# Side-chain replacements in a nanobody against a Devosia CHRD domain-containing protein

The target, a CHRD domain-containing protein from Devosia sp.: MTRTLLAATAVLAFSAVPALAETLKFSADLKGASEVPPTNSAGTGKLEATLDTDSKVFTWTVTYEGLSGDAIGAHFHAGAKGAAGDVVVPIPDPLASPINGNAKLTDDQITQLKGGGWYLNIHTAKFPDGEIRGQVMAAAM

The starting nanobody: EVQLVESGGGVVQPGGSLRLSCVASRITFSTVSFAWYRQTPGNQRDWLATINSKGTTNYADSVKGRFTVSRDNAKNTVYLQMNSLRPEDTALYYCRDLYYFYWGQGTLVTVSS

Here is the predicted structure of the unmutated complex.
Amino acid sequence: MTRTLLAATAVLAFSAVPALAETLKFSADLKGASEVPPTNSAGTGKLEATLDTDSKVFTWTVTYEGLSGDAIGAHFHAGAKGAAGDVVVPIPDPLASPINGNAKLTDDQITQLKGGGWYLNIHTAKFPDGEIRGQVMAAAM
Amino acid sequence: EVQLVESGGGVVQPGGSLRLSCVASRITFSTVSFAWYRQTPGNQRDWLATINSKGTTNYADSVKGRFTVSRDNAKNTVYLQMNSLRPEDTALYYCRDLYYFYWGQGTLVTVSS
């Protein structure tokens, strides 16, 4: 008596699901106490930004008030909270509030940004190394 | 990458004058603000003057009235006119773009009798 067992082999097909384009949101609250070195500025600011993961375009709106004088520079920098770092995305003139702009990011820049490794600051003549600063953090979608 | 080249440094007697130049390349000069700094050995760089893209200027109190920053967009050049020089103005002088935040190599100014 020979029992023949027919084993049905199930082939699992793994379909590559295409990555969907996403819009990631970021924000920062800018204040003098967050600068390196800290400033006694009465100025405040707010960043609202998005990253389109398909196009890699980073788009920002920066509003601020109460600076010691005209903004003379604004930058995204690579740096942890409490550290000074290099410019990664400069913001061109005009720097009057509201500041609107965009830039296409590299993959390395996107990794840094998503990891919370960027800060935004605003420079004035009184505070040429920076008057107000905020860490750029992911926001709720 | 941005290059900033300072020149015009040298030896001058107290009360004398010098004009420093900073030639910028690989940057859209006309839309960028620039600043001048100086450094003495063992110290951080001190801010002196800023000129924005519209030609508006600001000065540190230590140089106000003696130093003048200006720009020539046709030559991609920022200038620092230094008058009534004093021995304490002896330093290495740097320009800096306020867009990418690059430094030049510096130019040495010595004020001595």

Residues are numbered sequentially along each chain, with no antibody scheme. All structures and outcomes here were computed, and none was confirmed by experiment.

The site comprised target strand residues I72, G73, H75, H77, P90 and H123, and loop residues D70, V87, I91, P92, D93, A125, K126, P128 and D129. The starting binder's CDR3 reached across it from R96 to F101, while CDR2 touched the target's I72, D93 and A125, and framework W47 rested on the target's A125 and P128. Each variant was built on the best design so far, the current lead, and compared with it.

1. N58R weakened predicted binding. The binder's N58, in CDR2, had rested against the target's A125, but with arginine there was no reliable pose. A long, positive side chain may be unwelcome so near the target's K126. The starting design remained the current lead.

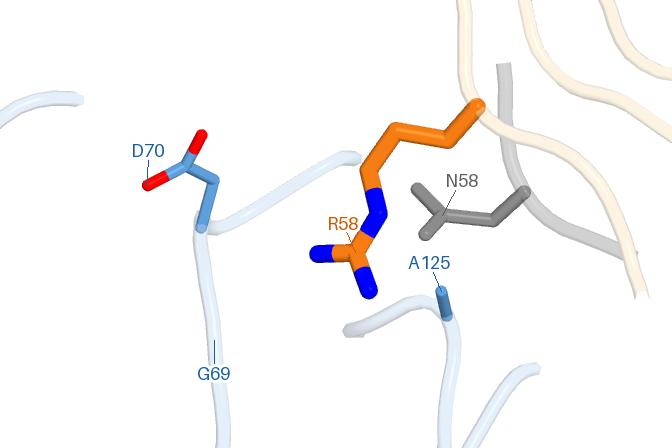
N58R near target G69, D70 and A125, with the old side chain gray, the new one orange and target residues blue. Only one of the repeated predictions is pictured each time, with dashes for its possible hydrogen bonds; some don't hold up in repeat predictions, and the text doesn't count them.

2. S33A+N58E scored above the starting design and became the current lead. In CDR1, S33 had only grazed the target's I72, whereas alanine packed against it, a reasonable nonpolar match. E58 kept the contact with target A125 and may have complemented the charge of neighbouring K126. Binder Y99 lost touch with target I91. Neither replacement can be credited alone.

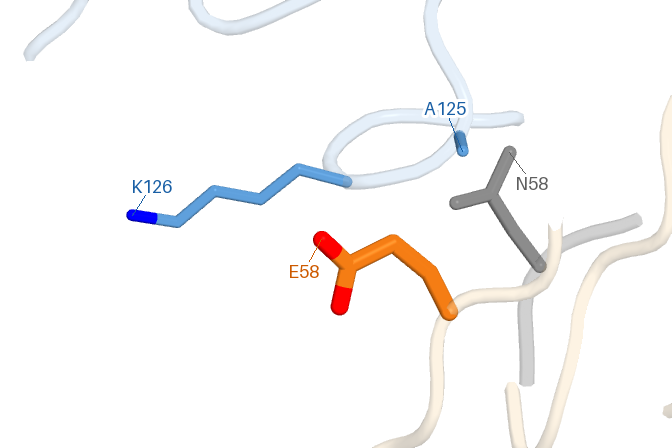
N58E beside target A125 and K126.

3. E58D+Y99N was predicted to be strongly deleterious and was dropped. In CDR3, Y99 had hydrogen-bonded to the target's H75 through the backbone and lain against its P90 and P92. Aromatic rings pack well on prolines, a role asparagine fills poorly, and the shorter D58 may have reached target A125 less well. Without a dependable pose, the effects could not be separated.

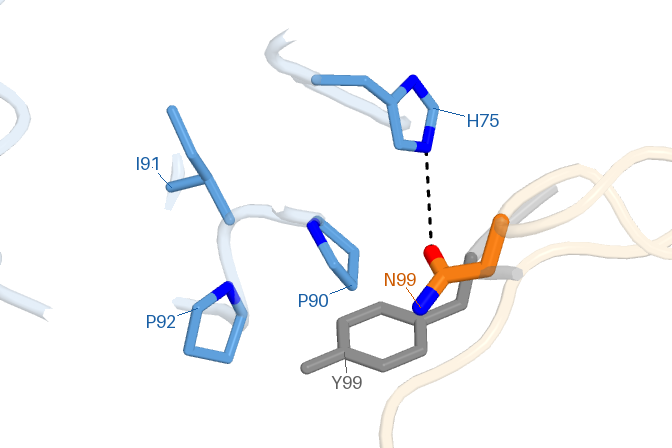
Y99N with target H75, P90, I91 and P92.

4. T50M scored below the current lead and was set aside. There, CDR2's T50 packed against the target's A125 and hydrogen-bonded to its backbone. Methionine has no hydroxyl and needs more room, and either difference could explain why the variant had no convincing placement.

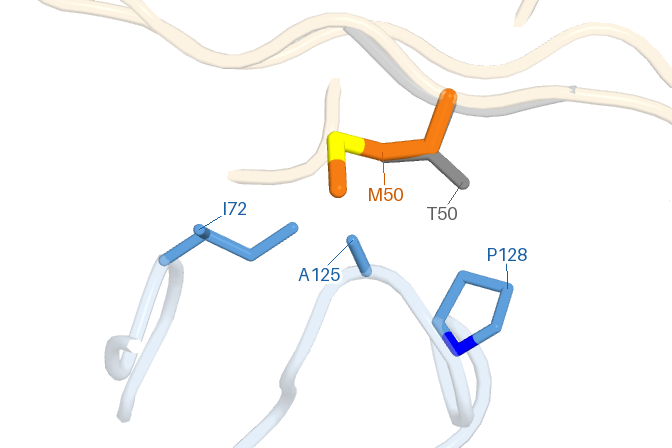
T50M, laid onto the earlier design's pose, with target I72, A125 and P128.

5. With T31L+E58Q, predicted binding was weaker, and the pair was discarded. CDR1's T31 had only brushed the target's D93, and E58 had contacted its A125. Glutamine keeps glutamate's shape without the charge, while leucine would put a greasy group near an acid. Either could have hurt, and the pose was too uncertain to tell.

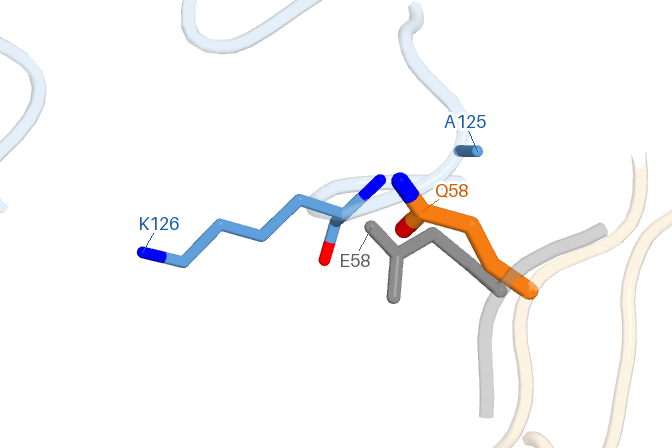
E58Q near target A125 and K126.

6. T31H+Y100W was predicted to be neutral and was not kept. H31 remained at the fringe of target D93, while CDR3's larger W100 added target V87 to the existing P90 contact. Elsewhere, binder S53 gained a hydrogen bond to target D93, Y99 regained target I91, and T50 traded packing on target A125 for I72. However, binder A33 left target I72, and Y37 lost its hydrogen bond to target D129. Gains and losses apparently cancelled.

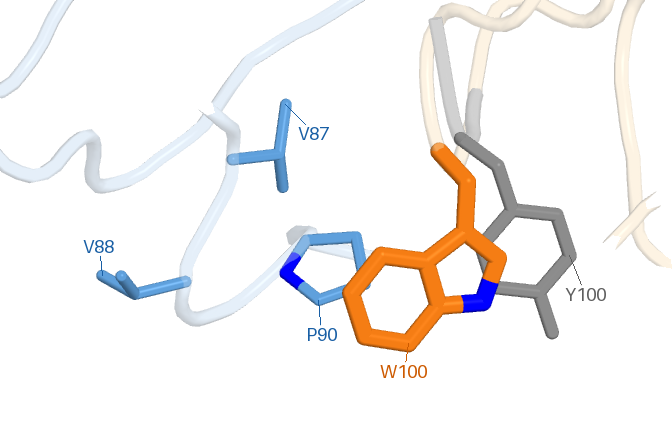
Y100W with target V87, V88 and P90.

7. L98I+F101L made predicted binding much stronger, giving a new current lead. Like the leucine before it, I98 contacted the target's I72 and made a backbone hydrogen bond to its H75, but it also reached target H123. L101 kept target H75, V87 and H123 while giving up H77. These two compact aliphatic CDR3 residues may have fitted around the histidines more snugly, though their individual shares were unknown.

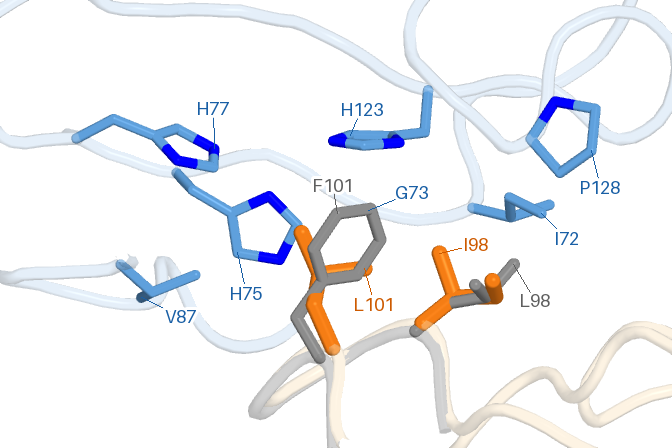
L98I+F101L among target I72, G73, H75, H77, V87, H123 and P128.

8. A35I+L101T scored far below the current lead and was rejected, with no trustworthy pose. CDR1's A35 had lain at the edge of the target's P128, where isoleucine may have been too bulky. Threonine at 101 would offer less nonpolar surface than leucine to target H75, V87 and H123.

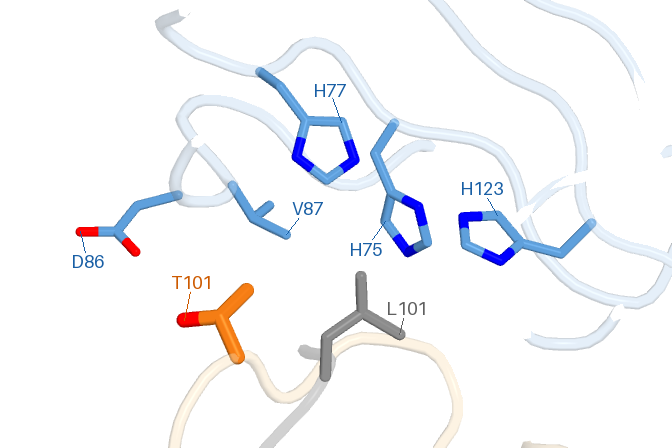
L101T, laid onto the earlier design's pose, with target H75, H77, D86, V87 and H123.

9. For T50N+I98S, predicted binding was much weaker, so the current lead stayed. The model could not place this variant reliably. Serine would remove most of the side chain that had covered the target's I72 and H123. Asparagine can donate a hydrogen bond, but perhaps not to the backbone of target A125 from threonine's position.

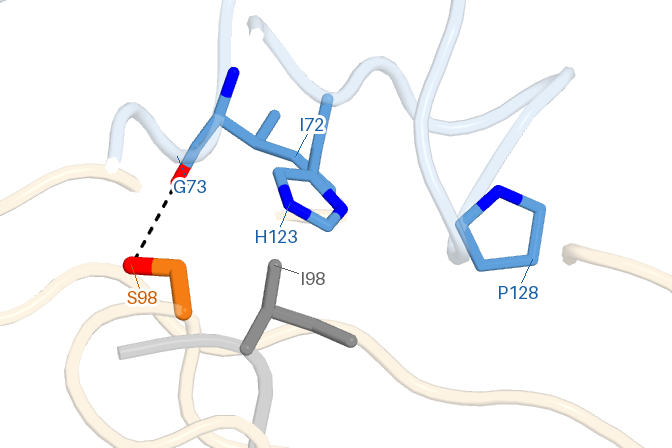
I98S with target I72, G73, H123 and P128.

10. R96F+Y99R was also predicted to be highly deleterious and was abandoned. CDR3's R96 had formed a salt bridge with the target's D129, which phenylalanine cannot do. Arginine at 99 put a flexible, charged chain where a ring had met target P90 and P92. Both were plausible costs, but no firm pose emerged to distinguish them.

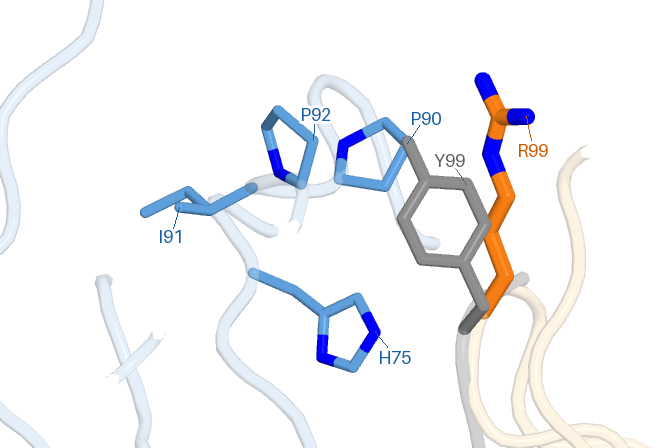
Y99R near target H75, P90, I91 and P92.

11. Y99T+Y100V fell far below the current lead in predicted binding and was not retained. The two tyrosines had shared the target's P90, with Y99 also covering its P92. Short, branched side chains probably could not span that surface, and the binder's position became uncertain.

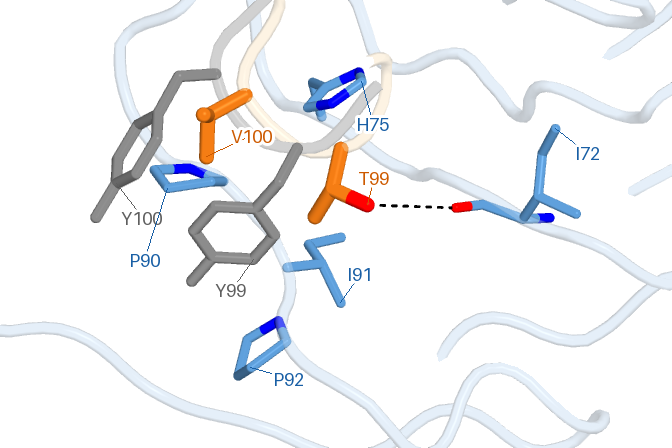
Y99T+Y100V with target I72, H75, P90, I91 and P92.

12. E58L sharply weakened predicted binding and was discarded. Leucine kept the contact with target A125 and even added K126, so contacts alone did not explain the loss. Together with the result for N58R, this suggested that a negative charge near the lysine was more useful than extra nonpolar packing.

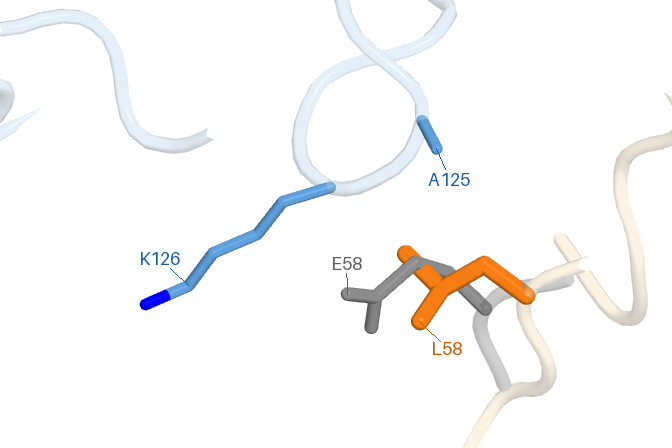
E58L against target A125 and K126.

13. N52S was predicted to be strongly beneficial and became the current lead. Both asparagine and serine at this CDR2 position only skimmed the target's I72, leaving the gain unexplained by contacts. The smaller residue may have eased crowding or favoured the loop's bound shape.

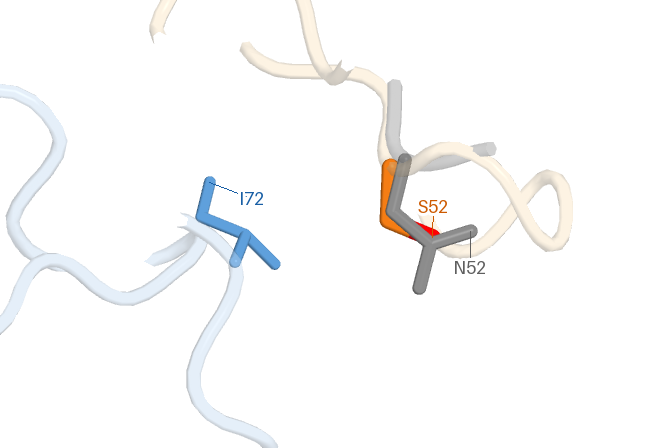
N52S beside target I72.

14. T50S+R96L scored well below the new current lead and was dropped, lacking a reliable pose. Serine kept a hydroxyl but lost the methyl group that may have helped threonine pack on target A125. Leucine could not form the salt bridge to target D129. As with R96F, a second replacement prevented assigning the loss to arginine's removal alone.

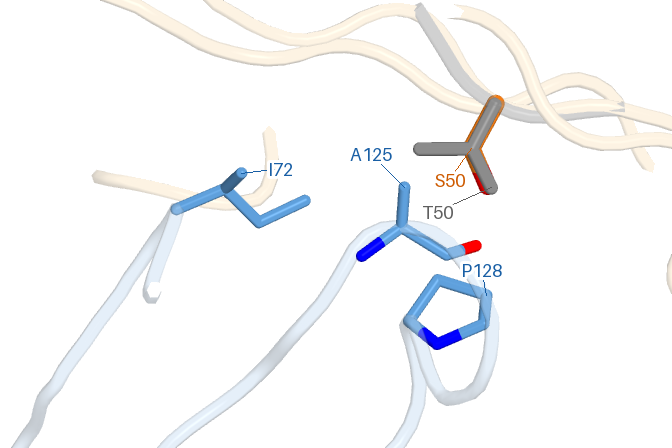
T50S, laid onto the earlier design's pose, with target I72, A125 and P128.

15. Y99T by itself gave weaker predicted binding and was not adopted. The backbone hydrogen bond to target H75 survived, but the packing on target P90 and P92 disappeared, pointing to the ring's contribution. The milder loss than in variant 11 hinted that Y100 also mattered, although the two variants came from different leads.

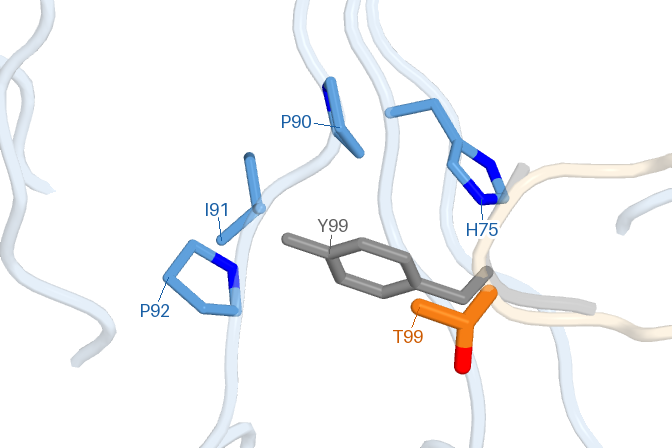
Y99T with target H75, P90, I91 and P92.

16. I98W was predicted to be severely deleterious, leaving the current lead in place. Isoleucine had fitted against the target's I72 and H123 while its backbone bonded to target H75. Tryptophan gave no credible pose, probably because its double ring was too large for that space.

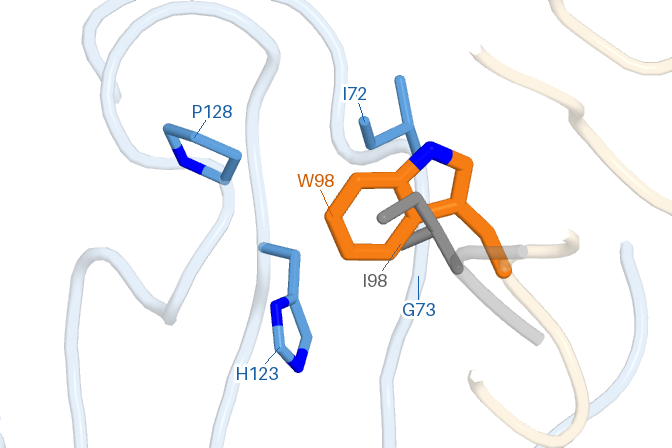
I98W near target I72, G73, H123 and P128.

17. T31A+I98M scored far below the current lead and was not kept. A31 still grazed target D93, and M98 preserved the packing on target I72 and H123 and the backbone bond to H75. The contacts therefore offered no explanation. Flexible methionine may have fitted less well than branched isoleucine, but T31A could also have contributed.

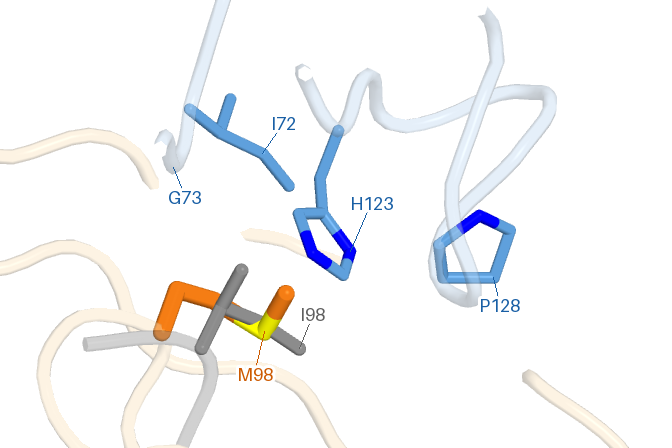
I98M with target I72, G73, H123 and P128.

The best design overall was variant 13, carrying S33A+N52S+N58E+L98I+F101L: EVQLVESGGGVVQPGGSLRLSCVASRITFSTVAFAWYRQTPGNQRDWLATISSKGTTEYADSVKGRFTVSRDNAKNTVYLQMNSLRPEDTALYYCRDIYYLYWGQGTLVTVSS

Its predicted binding was much stronger than the starting design's, and its interface was modelled with confidence. That interface included a salt bridge from binder K54 to target D70, and packing of binder A35 and W47 on target P128.

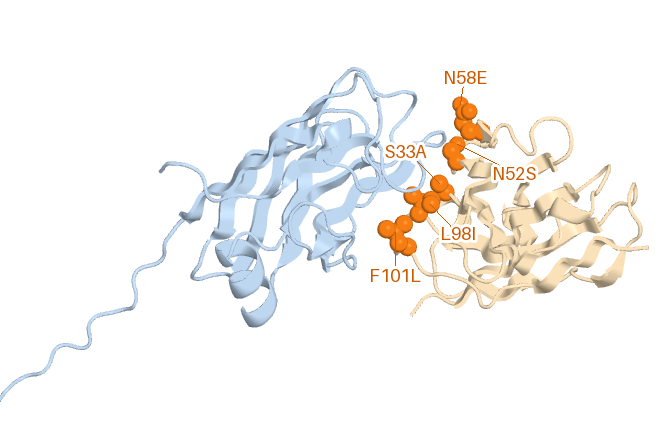
The final complex, with the target pale blue, the binder pale orange and side chains that differ from the start as orange spheres.

For this target, the predictions favoured a CDR3 combining shape and charge. Medium aliphatic residues, I98 and L101, suited the patch formed by target I72, H75, V87 and H123, with binder backbone hydrogen bonds to H75. Aromatic rings at 99 and 100 suited target P90 and P92. R96, supported by framework Y37, paired with target D129. Around that core, the predictions favoured small residues at binder positions 33 and 52 beside target I72, threonine at 50 against the backbone of target A125, and glutamate at 58 near target K126.

The clearest things to avoid, each tested singly, were methionine at 50, arginine or leucine at 58, tryptophan at 98 and threonine in place of the ring at 99. Paired replacements argued less directly against removing R96, enlarging A35 or putting small polar residues at 98 and 101. Added contacts did not by themselves mean stronger predicted binding.